Researcher: The binder covers an exposed strand edge and the neighbouring sheet face of a jacalin-type lectin domain-containing protein from Flavobacteriales.

The target sequence is: MNHYIIKSIGGGGGSLFDMSTVQSVGIHAGKYVDQIIINGVTHGGGGGDNDGTLILEDDEFVERIDYRAGKYIDYIKFTTNKNRSIAGGGRGGSENTIDGKLIAISGQSGEYVDSLNFLLETN

The starting minibinder is: MSKEEKVQKEIEKLSLVLLYKGFTDKEIIAGLLEAASEALAEIYKEDGGEPKDYVMHVNIPDKIN

In silico complex, binder last:
């Protein structure tokens, strides 16, 4: 038996972007997450500060996601099994945490990242 | 059993059928994410809707050898 969860956060605005597996993740953010860049593909608007790019190493995966969300993704932090992380965004809303091996991401975006859907493997 | 649990059991049954048709568990779960993403985008498309913050559990059974 293989256990998965689909975790969905954020608002209903913007347009759907297709799912992808995660080999790298980048963030541009300010008050909200303006962009998420997955494997070099940008989703979102042109605002925010560049918070960098996390390129996963061999045998590395995101195992923890901390987030704040409402109408948009306010804040997100990805933490790997090698204790590396990337984070960006503001302090709106309340912080929440979900654990699991991140397999894939989809979402909706426009001027900002409106929503994210995470596919997580759990044991 | 809740309606959500009943639907989850039906998804498990479908997943087993797909395994016997030769799909891998990775292919099955990728398809389920894509379908969920499309459905969520449609459900939450309208202005004034409540923001999403929920989890769906998906269990892919093992093939019976």
């Amino acid at each position: 038996m293989n256990h998965y969860i689909i975790k969905s956060i954020g608002g209903g605005g913007g347009s759907l972007f297709d799912m992808s597996t995660v080999q790298s993740v980048g963030i541009h953010a300010g008050k909200y997450v303006d962009q998420i860049i997955i494997n070099g593909v940008t989703h979102g608007g042109g605002g925010g500060d560049n918070d960098g790019t996390l390129i996963l190493e061999d045998d590395e995966f995101v195992e923890r996601i901390d987030y704040r969300a409402g109408k948009y993704i306010d804040y997100i932090k990805f933490t790997t099994n090698k204790n590396r992380s990337i984070a960006g965004g503001g302090r709106g809303g309340s912080e929440n945490t979900i654990d699991g091996k991140l397999i894939a991401i989809s979402g909706q975006s426009g001027e900002y990242v409106d929503s994210l859907n995470f596919l997580l493997e759990t044991n | 059993m809740s309606k959500e649990e009943k639907v989850q059991k039906e998804i498990e049954k479908l997943s087993l059928v797909l395994l016997y048709k030769g799909f891998t568990d990775k292919e099955i779960i990728a398809g389920l994410l894509e379908a969920a993403s499309e459905a969520l985008a449609e459900i939450y498309k309208e202005d004034g809707g409540e923001p999403k913050d929920y989890v769906m559990h998906v269990n892919i059974p093992d093939k019976i050898n």

How do they meet?

Modeller: The binder's strand pairs with the target's first strand, while its second helix lies across the sheet. All structures and binding outcomes here are computed, not measured.

Researcher: With the start as our working design, which way does binding move for A41Q+V58S+I60M?

Modeller: Binder A41 rests against target Q108. V58 and I60 make backbone bonds to target Y4 and N2 respectively, and I60 also touches that tyrosine. Predicted binding deteriorates sharply, leaving no reliable pose. Disturbed strand pairing is plausible, but no single replacement can be blamed.

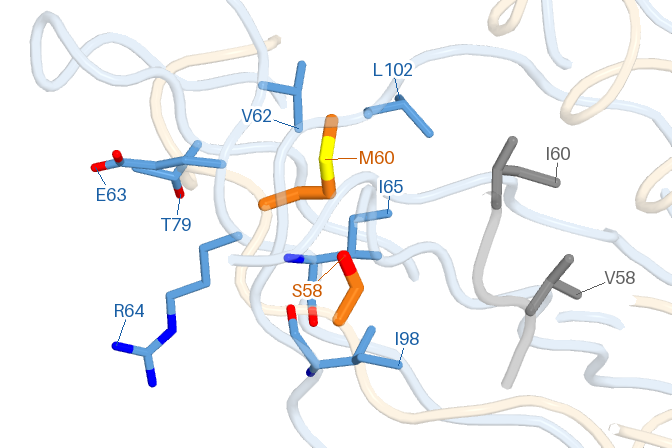
I60M and V58S near target V62, R64 and I98, with old side chains gray, new ones orange and target residues blue. In every panel, a dashed line is a polar contact in that particular model; some don't hold up in repeat predictions, and the text doesn't count them.

Researcher: Is the effect of D53Q+D62G positive, negative or null?

Modeller: Binder D53 forms a salt bridge with target K7 and a hydrogen bond with target Y67, while D62 bonds to the backbone of target M1. The predicted effect is strongly negative. No dependable pose emerges; losing the charge pair may matter, though both aspartates change together.

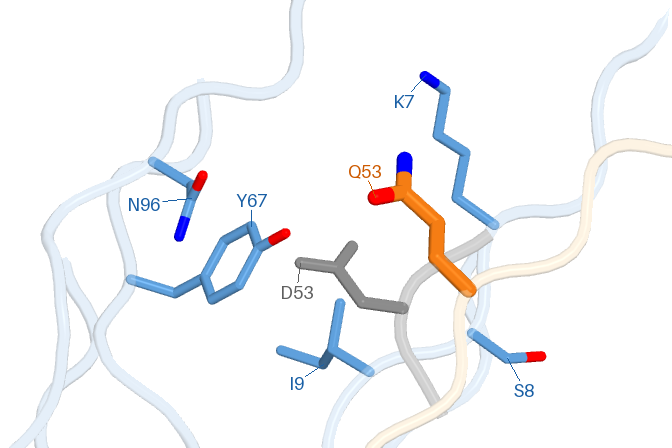
D53Q beside target K7 and Y67.

Researcher: Is S37F a favourable change?

Modeller: Binder S37 hydrogen-bonds to target S106. The replacement is predicted to be very unfavourable, and the binder's placement becomes uncertain. Phenylalanine cannot keep that bond and probably crowds the space between helix and sheet.

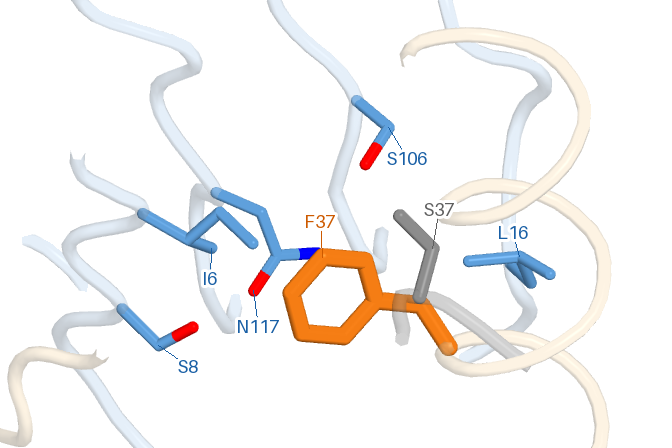
S37F beside target S8, S106 and N117.

Researcher: What's the verdict on P61L?

Modeller: Binder P61, just past the strand, lies against target M1. The verdict is much weaker predicted binding, without a trustworthy pose. Proline's rigidity may help shape the strand's exit.

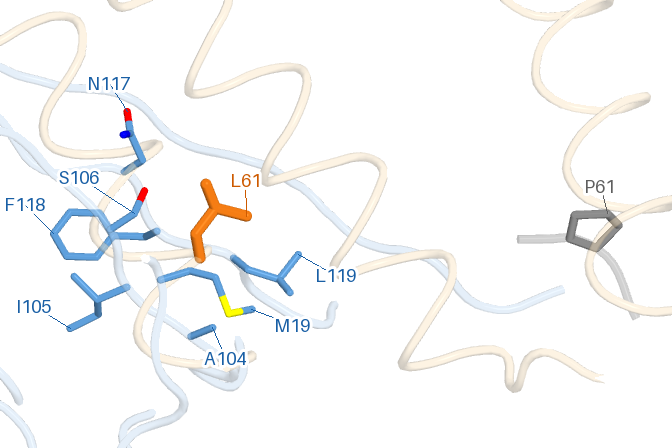
P61L with target M19, A104 and L119.

Researcher: Does S37L+K52E+I60Q improve binding?

Modeller: Binder S37 bonds to target S106, K52 runs along target S8 to G11 and bonds to S115 there, and I60 meets target N2 and Y4. Modelled binding is far worse, with no settled pose. Bulk at binder position 37 is again suspect, but the charge reversal or the lost isoleucine could contribute.

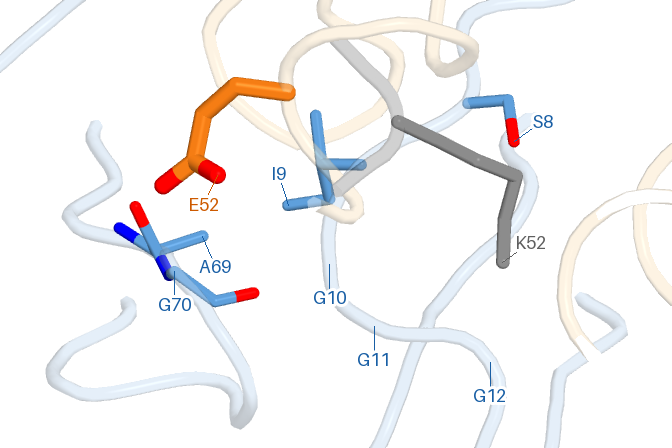
K52E near target S8, I9 and G10.

Researcher: In which direction does A41S+K52F shift binding?

Modeller: Binder A41 touches target Q108, and K52 hydrogen-bonds to target G10, G11 and S115. No real shift is predicted, so the start remains the working design. F52 keeps the backbone bond to target G10 and packs along that stretch, perhaps offsetting the lost bonds. S41 only grazes target L16 and Q108.

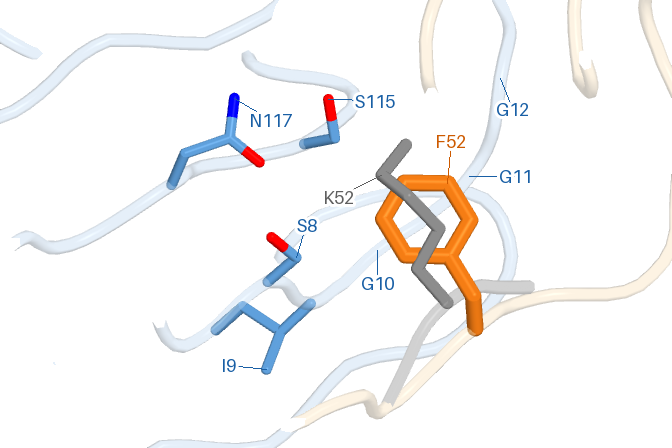
K52F beside target S8, G10 and S115.

Researcher: What effect does L33F have on affinity?

Modeller: Binder L33, on the second helix, sits among target I6, M19, A104 and L119. The predicted effect is strongly positive, and this becomes the working design. F33 keeps those partners and adds target I105, S106, N117 and F118. The ring probably fills this largely hydrophobic hollow better, outweighing binder K52's lost bonds to target G11 and S115.

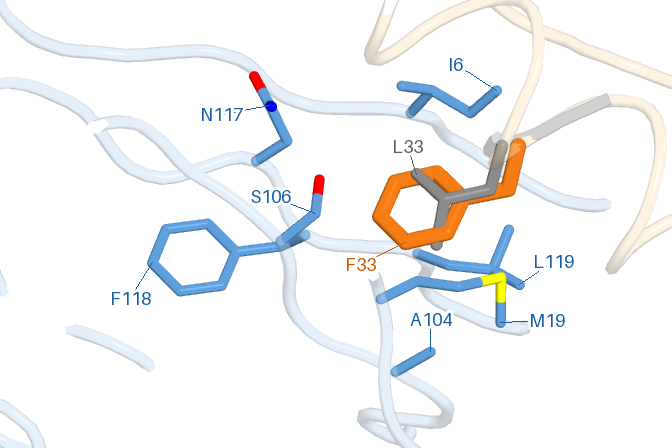
L33F among target I6, M19, A104 and L119.

Researcher: Would D25E+K52H be favourable?

Modeller: Binder D25 hydrogen-bonds to target Y4, and K52 now has just its backbone bond to target G10. The prediction is favourable, and both replacements join the working design. E25 bonds to and packs against target N2 and Y4. H52 lies along target S8 to G11, adding hydrogen bonds to S8 and the G10 backbone. Glutamate's reach or histidine's polar ring could explain the gain, despite a lost salt bridge between binder K26 and target E121.

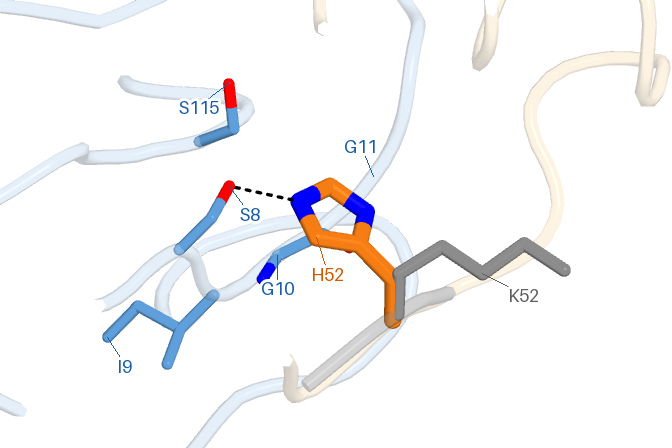
K52H beside target S8, I9, G10 and G11.

Researcher: What's the binding verdict on I28V+L32I?

Modeller: In the second helix, I28 has no lasting target contact and L32 only brushes target I6. No real change is predicted, so neither replacement is kept. The new side chains stay equally peripheral, which probably explains the tolerance.

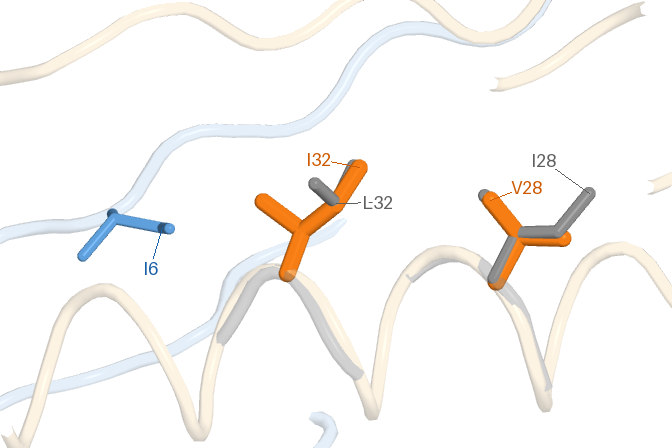
L32I and I28V with target I6.

Researcher: Does H52Y+Y54L strengthen binding?

Modeller: Binder H52 bonds to target S8 and G10, and Y54 pairs with that serine through the backbone. The variant is roughly neutral in the predictions and is not adopted. Both backbone pairings survive. Y52 loses histidine's additional bonds but gains one to target S115, apparently an even trade.

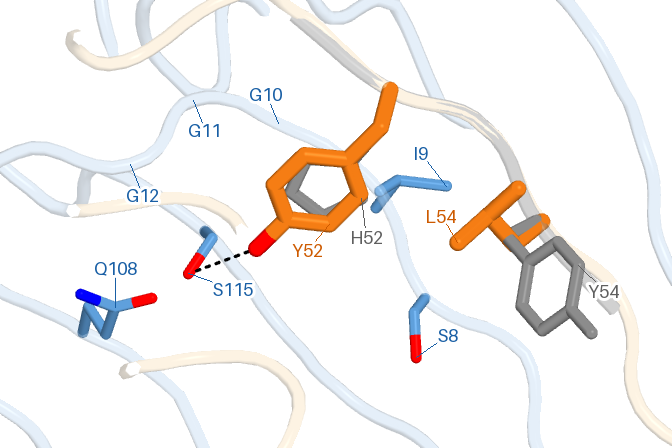
H52Y and Y54L near target S8, G10 and S115.

Researcher: Which way does Y54F alone move binding?

Modeller: Binder Y54 holds target S8 through its backbone. Computed binding stays level, and the working design stands. F54 keeps that bond and packs against the serine, suggesting the tyrosine hydroxyl is dispensable.

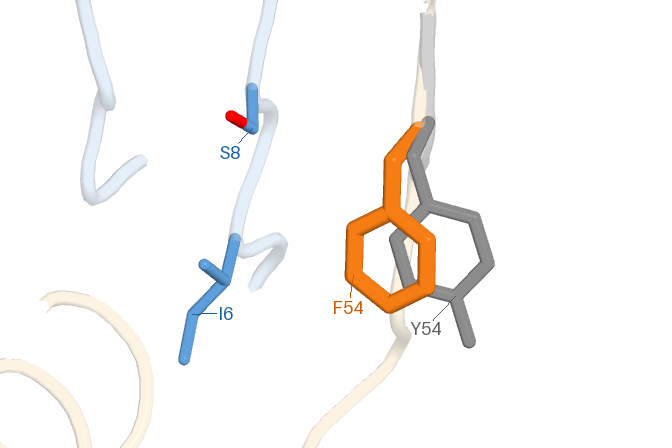
Y54F beside target I6 and S8.

Researcher: Is F33Y positive, negative or null for affinity?

Modeller: Binder F33 occupies the hollow lined by target I6, M19, A104 and L119. The predicted effect is strongly negative, with no credible pose. The added hydroxyl probably lacks either room or a hydrogen-bond partner to repay its burial.

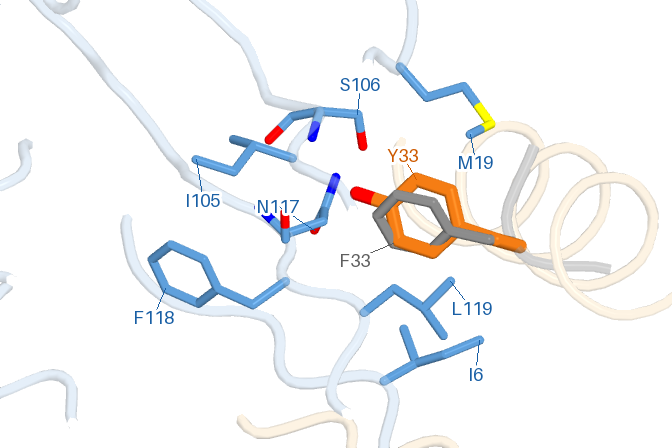
F33Y with target I6, M19 and L119.

Researcher: Is V17K+A30L+Y54K favourable?

Modeller: Binder V17, in the first helix, makes no persistent target contact; A30 skims target M19, and Y54 pairs with target S8. The variant is predicted to be favourable, and all three replacements enter the working design. L30 packs against target M19 and T21, K17 still has no stable partner, and K54 keeps the backbone bond. Leucine's extra coverage is a plausible cause, but no variant isolates it.

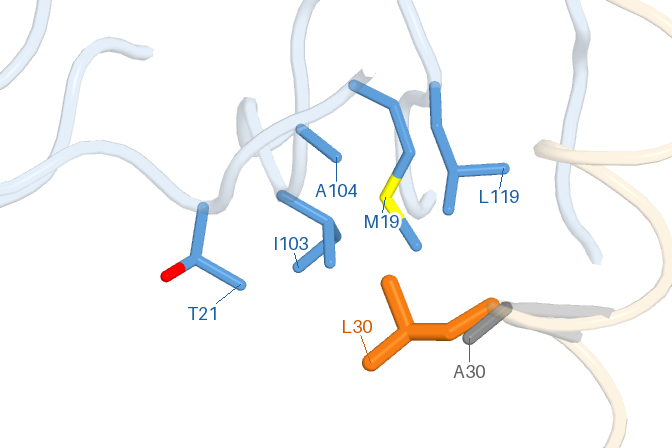
A30L beside target M19 and T21.

Researcher: What's the verdict on Y44N+K54Y+N65Q?

Modeller: Binder Y44 grazes target G12, K54 pairs with target S8, and the terminal N65 has no regular contact. Expected binding is about the same, so none is kept. N44 meets target G12 and bonds to target Q108, while Y54 leans on target S8. These added contacts don't explain the flat result.

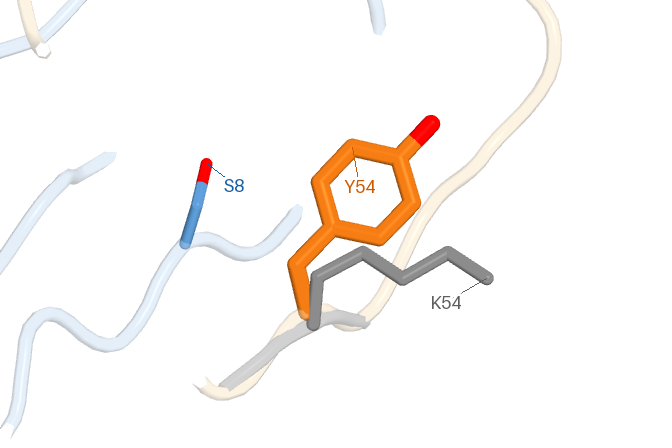
K54Y beside target S8.

Researcher: Does F33W+L40Y+P61R improve binding?

Modeller: Binder F33 fills the hollow, L40 touches target S8, and P61 touches target M1. Predicted binding is far worse, and no reliable placement remains. Tryptophan may be too large, but tyrosine also adds bulk, and the proline already looks sensitive from P61L.

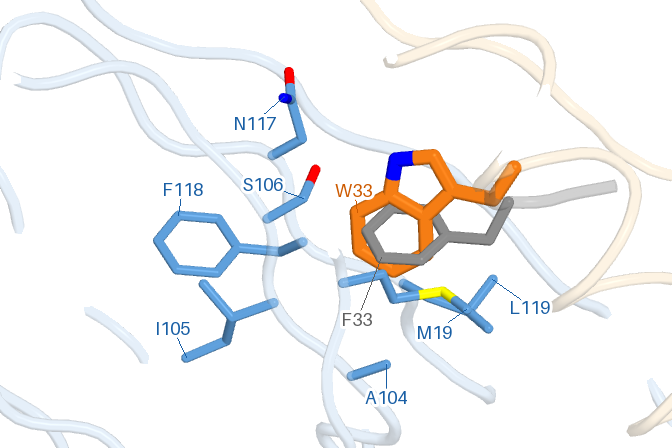
F33W among target M19, A104 and L119.

Researcher: Does A41S+N59D move binding up or down?

Modeller: Binder A41 contacts target L16 and Q108, while N59 touches target M1 and bonds to target H3. The predictions show no real movement, so the working design stays. D59 preserves asparagine's contacts, and S41 bonds to target Q108, perhaps merely replacing a bond to water.

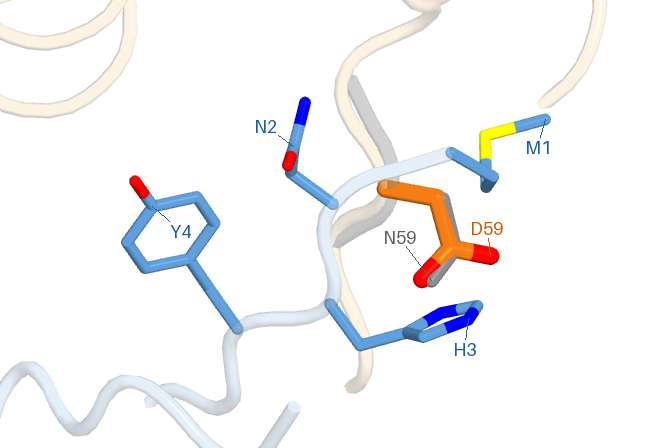
N59D beside target M1 and H3.

Researcher: Which variant ranks highest overall?

Modeller: The one carrying V17K+D25E+A30L+L33F+K52H+Y54K, with a confidently modelled interface and far better predicted binding than the start.

Its sequence is: MSKEEKVQKEIEKLSLKLLYKGFTEKEIILGLFEAASEALAEIYKEDGGEPHDKVMHVNIPDKIN

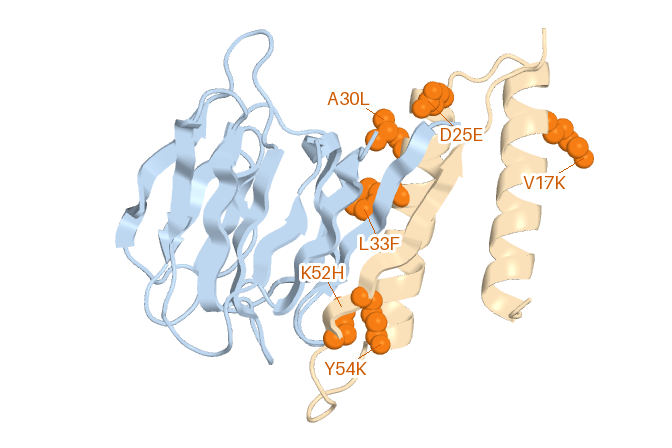
The whole final complex, with the target pale blue, the binder pale orange and side chains that differ from the start as orange spheres.

Researcher: What does this target want from a binder?

Modeller: The predictions favour a strand paired along target N2 to G10, beside a helix covering the sheet. The clearest preference is phenylalanine at binder position 33, in the hollow around target I6, M19, A104 and L119. Binder E25, L30 and H52 offer polar reach, hydrophobic coverage and a hydrogen-bonding ring, though each is supported only in combination.

They also favour keeping a small hydrogen-bonding serine at binder position 37, proline at 61 and, less certainly, aspartate at 53 facing target K7. Binder position 54 works mainly through its backbone and accepts varied side chains. They argue against bulk at 37, replacing the proline at 61, and tyrosine or probably tryptophan at 33.